Researcher: The target is a transcriptional repressor from Treponema sp.

Target sequence: MIYLEKGSKMKREYQTKFKKEMMDFILAHRDIRFSAAEIHDYMTGKGVITNLVTVYRNLDKLTAAGQLIKSKNAADGSAFYQYEDPDEDCENHLHLQCEKCGKVLHVDKSVMESFNVYTKGKLGFHLNCKSSSLTGLCSECAAEESNGN

Starting binder sequence: SNVYFKITLSNGLIVEARFDKNGVITGTVTYPNGNKEPKTLTELLEDMTKNDFIKFFLMLAASFSEKGLKFPEKIFKELVDDFEELIKKQ

Backbone model:
């Protein structure tokens, strides 16, 4: 019975450290998307013995609990995760990406606030900025393709 | 000639938008067969779903911000008012 009690305490301590280091990474990266490989490397560097499958399972559990948003890279199908903060404003999380050069574009806060008022009030549409990723061409890349004006 | 951007609509049309030195919005639509047609702002908006319009607006606003330009309130009102009028006709 002493061995079983000791084994249960060690398992709880491992699970507590695993959760702590995982959440520490997630909260330190609350403003960006991250991959399971990045968090696995971080946790291994902190001395947590784990594998990528276990990391994915726990990230998916947090996603199902509403604490993360999961998305997939369209080019290779790899998964990315992002912290879902219920208090955070839309303008910090909407990702507009140039499909040619890959730069991320941002909308001014005041413009985004005014647009949200119009979309909710006039179009009946609630934009989910935390799960939204939009692509197009930035002005520089679009000008290069339209250089035959 | 200050702001350009390009997006693909949900129906497969490619929209190139230009805002010239006079603040006039012009565009070109490229069809699946490769043909291009110049379009007025109203004509561009007629081909858009609500989601297409949101994408178009956000790319336009981000393109202004990329160049360090303040997004003109007149253009904001024109876009939203014009699109609302078009969807009311449906």
């Amino acid at each position: 019975m002493i061995y079983l009690e000791k084994g249960s305490k060690m398992k709880r301590e491992y699970q507590t450290k695993f959760k702590k280091e995982m959440m520490d990474f997630i909260l330190a990266h609350r403003d960006i998307r991250f991959s399971a490989a990045e968090i696995h490397d971080y946790m291994t560097g902190k001395g947590v013995i784990t594998n990528l499958v276990t990391v994915y399972r726990n990230l998916d559990k947090l996603t199902a609990a509403g604490q993360l948003i999961k998305s997939k890279n369209a080019a290779d199908g790899s998964a990315f995760y992002q912290y879902e903060d219920p208090d955070e404003d839309c303008e910090n999380h909407l990702h507009l990406q140039c499909e040619k050069c890959g730069k991320v574009l941002h909308v001014d806060k005041s413009v985004m606030e005014s647009f949200n008022v119009y979309t909710k009030g006039k179009l009946g549409f609630h934009l989910n900025c935390k799960s939204s990723s939009l692509t197009g061409l930035c002005s520089e890349c679009a000008a290069e393709e339209s250089n035959g004006n | 000639s200050n702001v350009y951007f390009k997006i693909t609509l949900s129906n497969g049309l490619i929209v190139e938008a230009r805002f010239d030195k006079n603040g006039v919005i012009t565009g070109t639509v490229t069809y699946p067969n490769g043909n291009k047609e110049p379009k007025t702002l109203t004509e561009l908006l007629e081909d858009m779903t609500k989601n297409d319009f949101i994408k178009f607006f956000l790319m336009l606003a981000a393109s202004f911000s990329e160049k360090g330009l303040k997004f003109p309130e007149k253009i904001f009102k024109e876009l939203v008012d014009d699109f609302e009028e078009l969807i009311k006709k449906q």

Modeller: Every structure and effect on binding described here is computed, not measured.

Researcher: If E66L goes into the binder, is the complex more or less stable?

Modeller: Less stable, by prediction, so the starting design remains the running best. Binder E66, in helix 2, forms a salt bridge with target K103 and hydrogen bonds with target S139. With leucine there, the binder cannot be placed reliably. A greasy side chain may be a poor match for this polar spot.

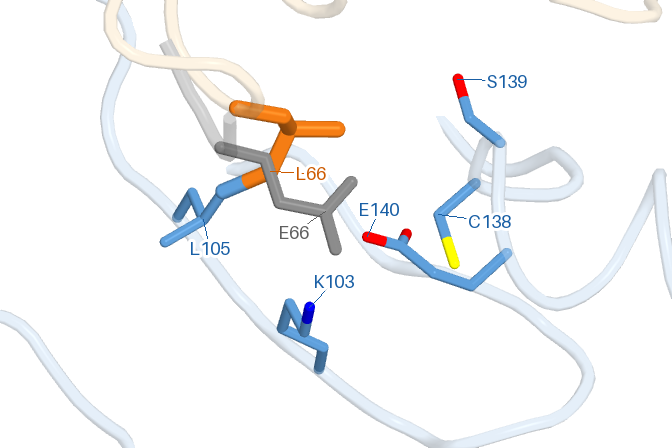
E66L beside target K103, L105 and S139, with the old side chain gray, the new one orange and target residues blue. These views use one predicted model apiece and draw its polar contacts as dashes; a bond that most other predictions lack is treated as absent in the text.

Researcher: Does A62L strengthen binding?

Modeller: No, predicted binding gets weaker, and A62 stays. This helix 2 alanine rests against target L105, while the leucine variant has no dependable pose. I infer that the helix sits too close to the target here to fit a larger side chain.

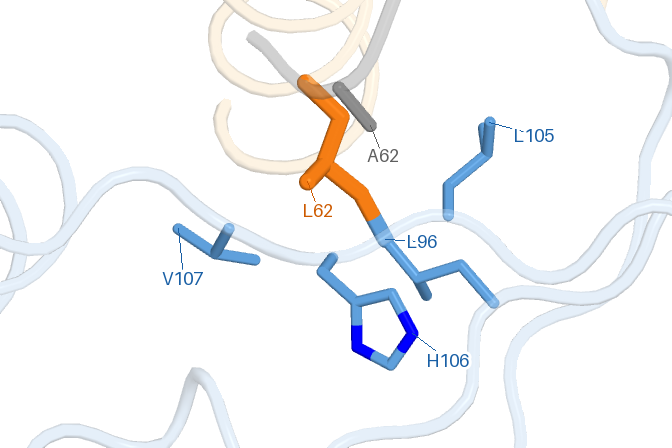
A62L with target L96, L105, H106 and V107.

Researcher: Tell me whether Y4H+F57Y gains or loses affinity.

Modeller: Neither; predicted affinity is about unchanged, and neither edit is kept. In binder strand 1, histidine retains tyrosine's packing against target A142 and A143 and adds backbone hydrogen bonding to target S139. In helix 2, the new tyrosine still meets target F115 but loses V111. Gains and losses may cancel.

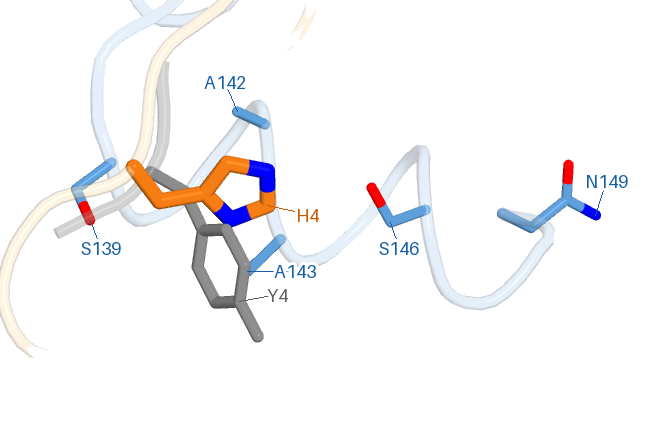
Y4H with target S139, A142 and A143.

Researcher: Quick question: does I54A+V80M make the binder bind better?

Modeller: Yes, predicted binding goes up, and this becomes the running best. Shrinking binder I54 in helix 2 gives up target F115 but keeps F125. From helix 3, methionine reaches target F115 as well as Y118, which valine already touched. Binder F83 also gains target F115 and T119. The long, flexible methionine may fill room that alanine frees, though neither edit can be credited alone.

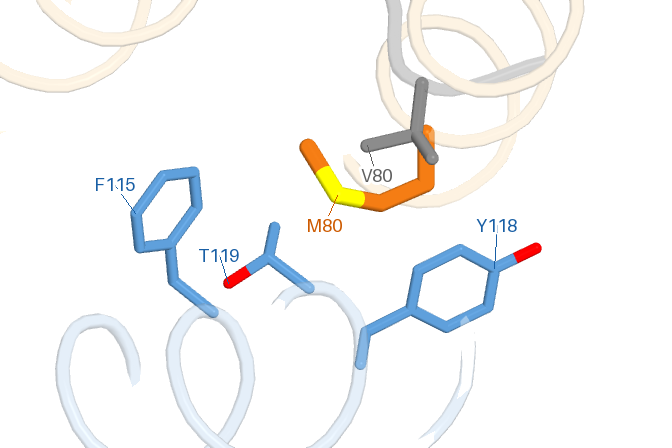
V80M with target F115, Y118 and T119.

Researcher: K50F+S63N+S65T: good idea or bad idea for binding?

Modeller: Neither, really. Modelled binding holds steady, so the running best stands. All three are in helix 2. Where lysine touched target F125, phenylalanine also covers F115, T119 and L127. Binder N63 gains a hydrogen bond to the target S139 backbone, and T65 keeps serine's bond to the target D108 backbone while adding packing on H106. Some contacts disappear elsewhere, but they don't clearly explain why these additions bring no benefit.

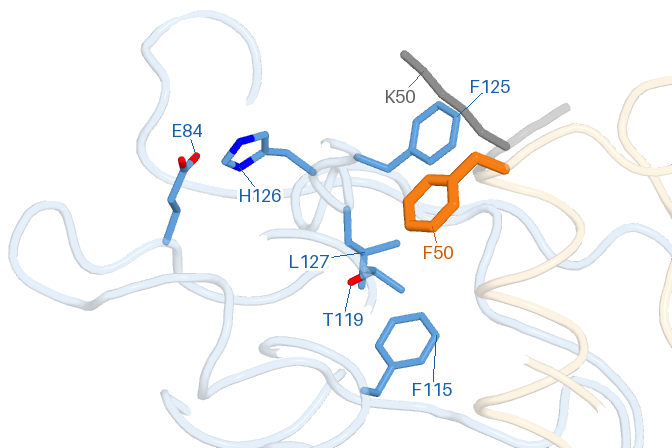
K50F with target F115, T119, F125 and L127.

Researcher: Would K6R make the complex more or less stable?

Modeller: About equally stable in the prediction, so K6 stays. Both residues pair binder strand 1 with the backbone of target L137 and form a salt bridge with target E145. Arginine also reaches target E99, but an extra salt bridge often pays little when its charges must shed water.

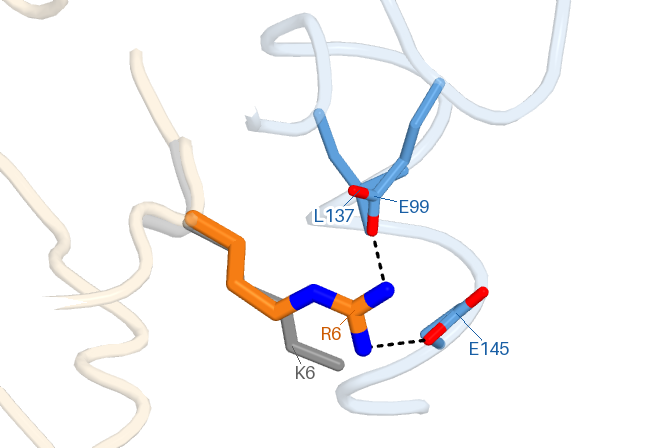
K6R with target E99, L137 and E145.

Researcher: Does E16D+E84K strengthen binding?

Modeller: No, computed binding stays about the same, and both are set aside. Binder E16, in strand 2, has no persistent partner, and aspartate there lies near the like charge of target E145. In helix 3, lysine leans on target L123 just as glutamate did, suggesting that this contact uses the side chain's carbon stem rather than its charge.

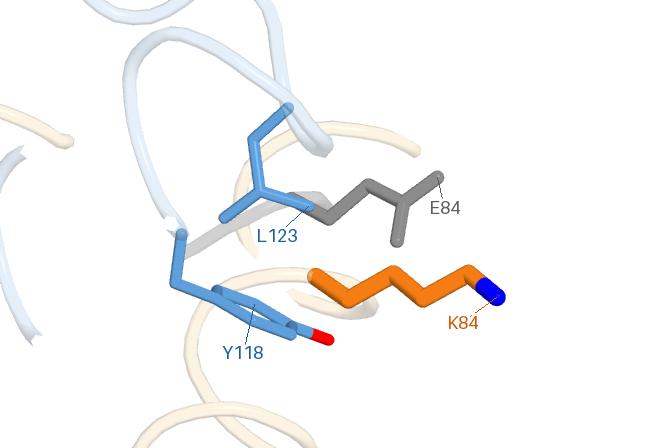
E84K with target Y118 and L123.

Researcher: Tell me whether M80I+E84L gains or loses affinity.

Modeller: It loses a great deal of predicted affinity and is dropped. In the running best, helix 3 sets M80 against target F115 and Y118, and E84 against target L123. The variant gives no trustworthy arrangement to compare. Shorter, branched isoleucine may lack methionine's reach, but the leucine could also be responsible.

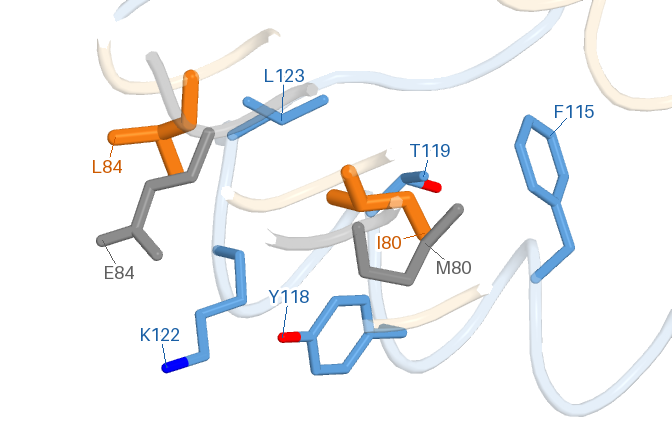
M80I+E84L with target F115, Y118, K122 and L123.

Researcher: Does L13A+N51Q make it bind better?

Modeller: No, predicted binding stays about the same, so neither is carried forward. Alanine in strand 2 loses leucine's contact with target A74. In helix 2, asparagine only grazed the target, whereas glutamine lies against target F125 and L127 and hydrogen bonds to the H126 backbone. One edit may offset the other.

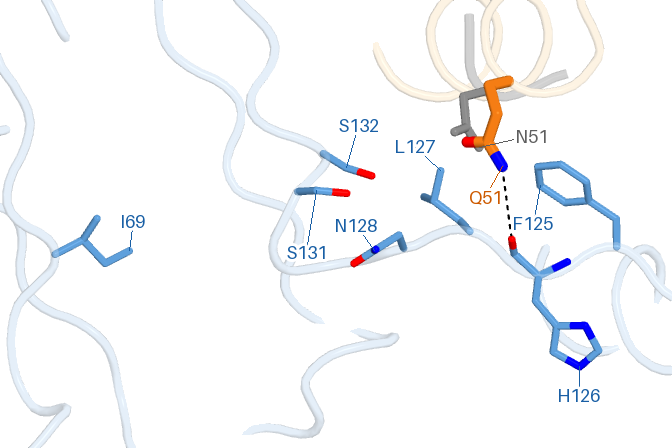
N51Q with target F125, H126 and L127.

Researcher: Is E66S a good or bad idea for binding?

Modeller: Neither. Expected binding holds steady, and the running best is unchanged. Serine gives up the salt bridge to target K103 and only brushes target S139. The bridge therefore seems dispensable, and leucine's earlier trouble more likely reflects its hydrophobic bulk than the missing charge.

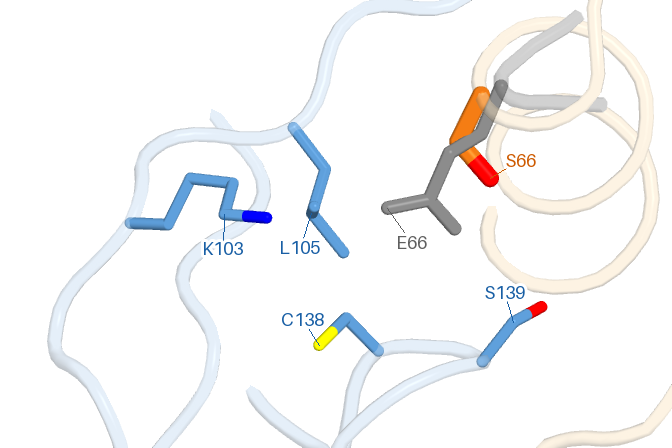
E66S with target K103, L105 and S139.

Researcher: With L58R in the binder, is the complex more or less stable?

Modeller: Far less stable, as modelled, so L58 stays. From helix 2 it nestles among target L96, V107, M112 and F115. The arginine variant finds no convincing pose, probably because burying a charge among these hydrophobic residues is costly.

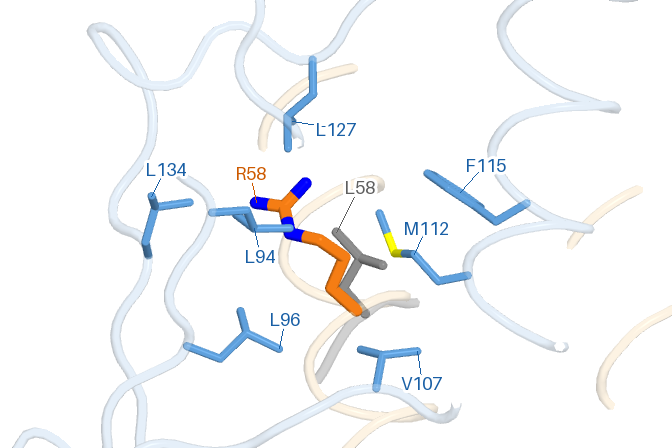
L58R, laid onto the earlier design's pose, with target L96, V107, M112 and F115.

Researcher: Does E16L+S63N+E66D strengthen binding?

Modeller: Yes, it strengthens predicted binding and becomes the running best. Binder E16 and S63 had no lasting contacts. Now L16 lies along the target helix at A142, E145 and S146, where an uncharged side chain plausibly suits the acidic neighbour. Binder N63 meets target C138 and S139, hydrogen bonding to the latter's backbone. Binder D66 loses the bond to target S139 but keeps the K103 salt bridge and touches L105. The gain belongs to the set; S63N also appeared in an earlier, neutral step.

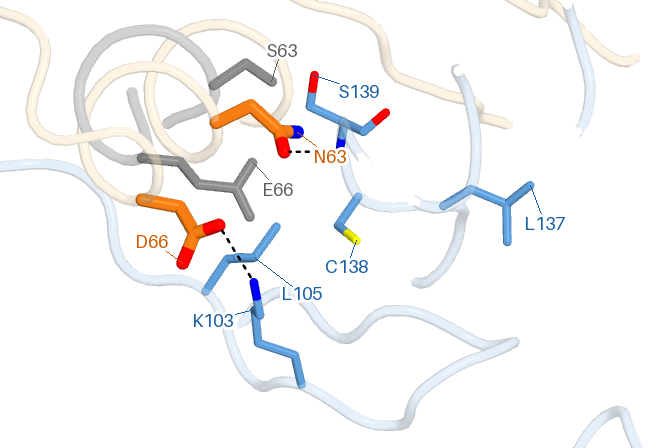
S63N+E66D with target K103, L105, C138 and S139.

Researcher: Tell me whether N51R+K55R+F57A gains or loses affinity.

Modeller: It loses affinity in the prediction, and these helix 2 edits are discarded. Binder position 51 trades packing on target F125 for a glancing approach to S132 and S133, while position 55 keeps target L134. Alanine at 57 removes most of the ring's contact with target V111 and F115. Lost hydrophobic packing is a likely cause, though no single edit is isolated.

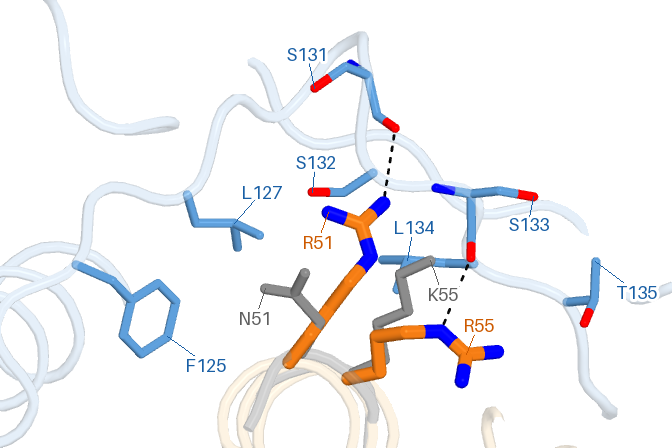
N51R+K55R with target F125, S132, S133 and L134.

Researcher: Quick question: does K6R+N35T improve binding?

Modeller: No, computed binding stays about the same, and neither is adopted. Arginine again adds target E99 to lysine's contacts with L137 and E145, without evident benefit. Binder position 35, in strand 4, makes no sustained target contact with either side chain.

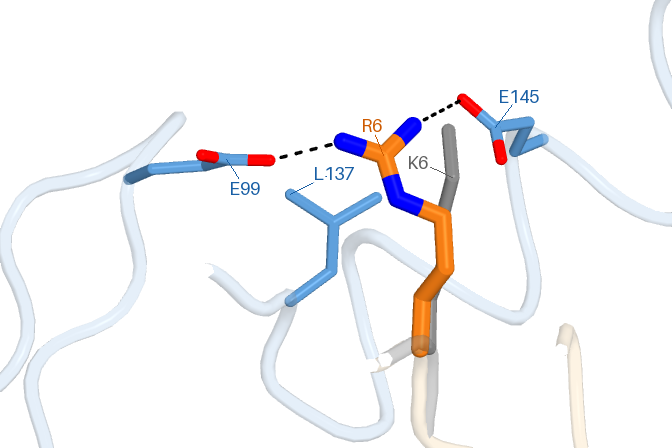
K6R with target E99, L137 and E145.

Researcher: N33D+K50F+N51Q: good idea or bad idea?

Modeller: Neither, really. Predicted binding holds steady, as does the running best. Binder loop position 33 has no regular target partner before or after. Binder K50 and N51 both touched target F125. Now phenylalanine spreads over target F115, T119, F125 and H126, and glutamine bonds to the target backbone at H126 and N128. Binder A54, S65 and F83 lose contacts, so the interface may be rearranging more than improving.

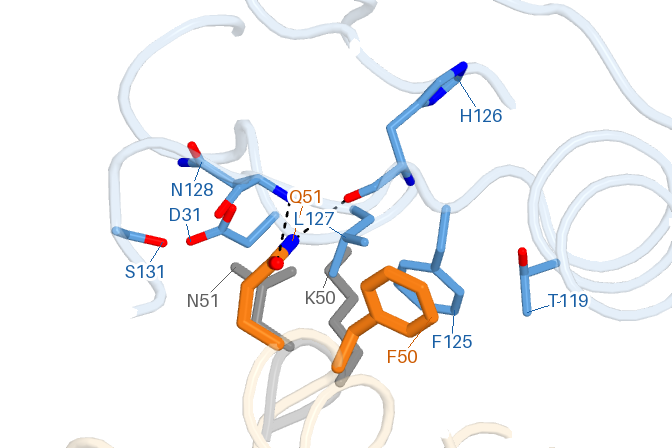
K50F+N51Q with target T119, F125, H126 and N128.

Researcher: If K50L goes in, is the complex more or less stable?

Modeller: More stable, by prediction, and it becomes the running best. Leucine packs against target F125 as lysine did, but brings no charge to that aromatic surface. Elsewhere, binder F71 regains target V111 and binder F76 regains target Y118, while some other contacts lapse. Phenylalanine here brought no gain in either combination, so I infer that size and shape matter alongside hydrophobicity.

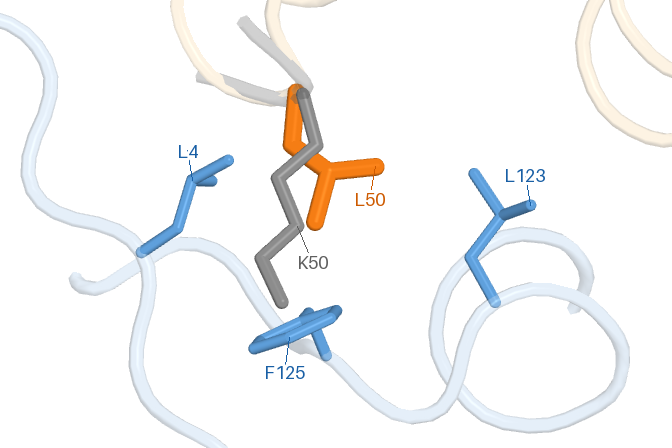
K50L with target L4, L123 and F125.

Researcher: Which design is best overall?

Modeller: The one carrying E16L+K50L+I54A+S63N+E66D+V80M. It is predicted to bind far better than the start, and its interface is modelled with confidence.

Final sequence: SNVYFKITLSNGLIVLARFDKNGVITGTVTYPNGNKEPKTLTELLEDMTLNDFAKFFLMLAANFSDKGLKFPEKIFKELMDDFEELIKKQ

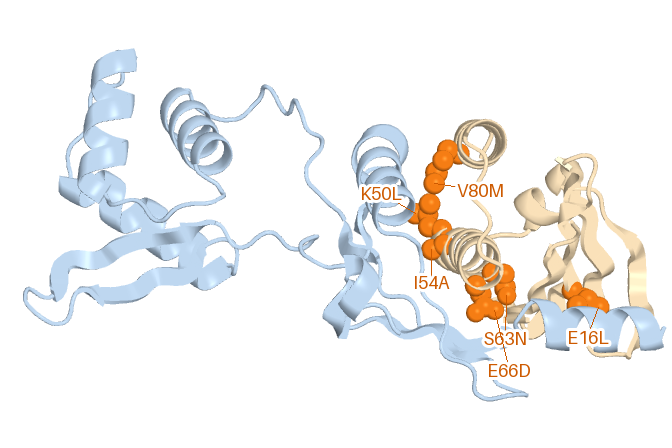
The whole final complex, with the target pale blue, the binder pale orange and side chains that differ from the start as orange spheres.

Researcher: What does this target want from a binder?

Modeller: The predictions favor well-fitted hydrophobic packing around target F115, supplied by binder F57 and L58 in helix 2 and F76 and M80 in helix 3. They favor the long methionine at binder position 80 together with a small alanine at 54, leucine at 50 against target F125, and alanine at 62 against target L105.

Around that core, binder Y4 and K6 hydrogen bond through their backbones to target S139 and L137. Binder L16, N63 and D66 are favored as a group: a nonpolar side chain on the target helix around A142, an amide for the target S139 backbone, and a short polar residue near target K103.

They argue against a charge at binder position 58 and leucine at 62 or 66, and against the combinations that replace M80 or strip the ring from 57. Extra salt bridges or wider contact are not enough by themselves to raise predicted affinity.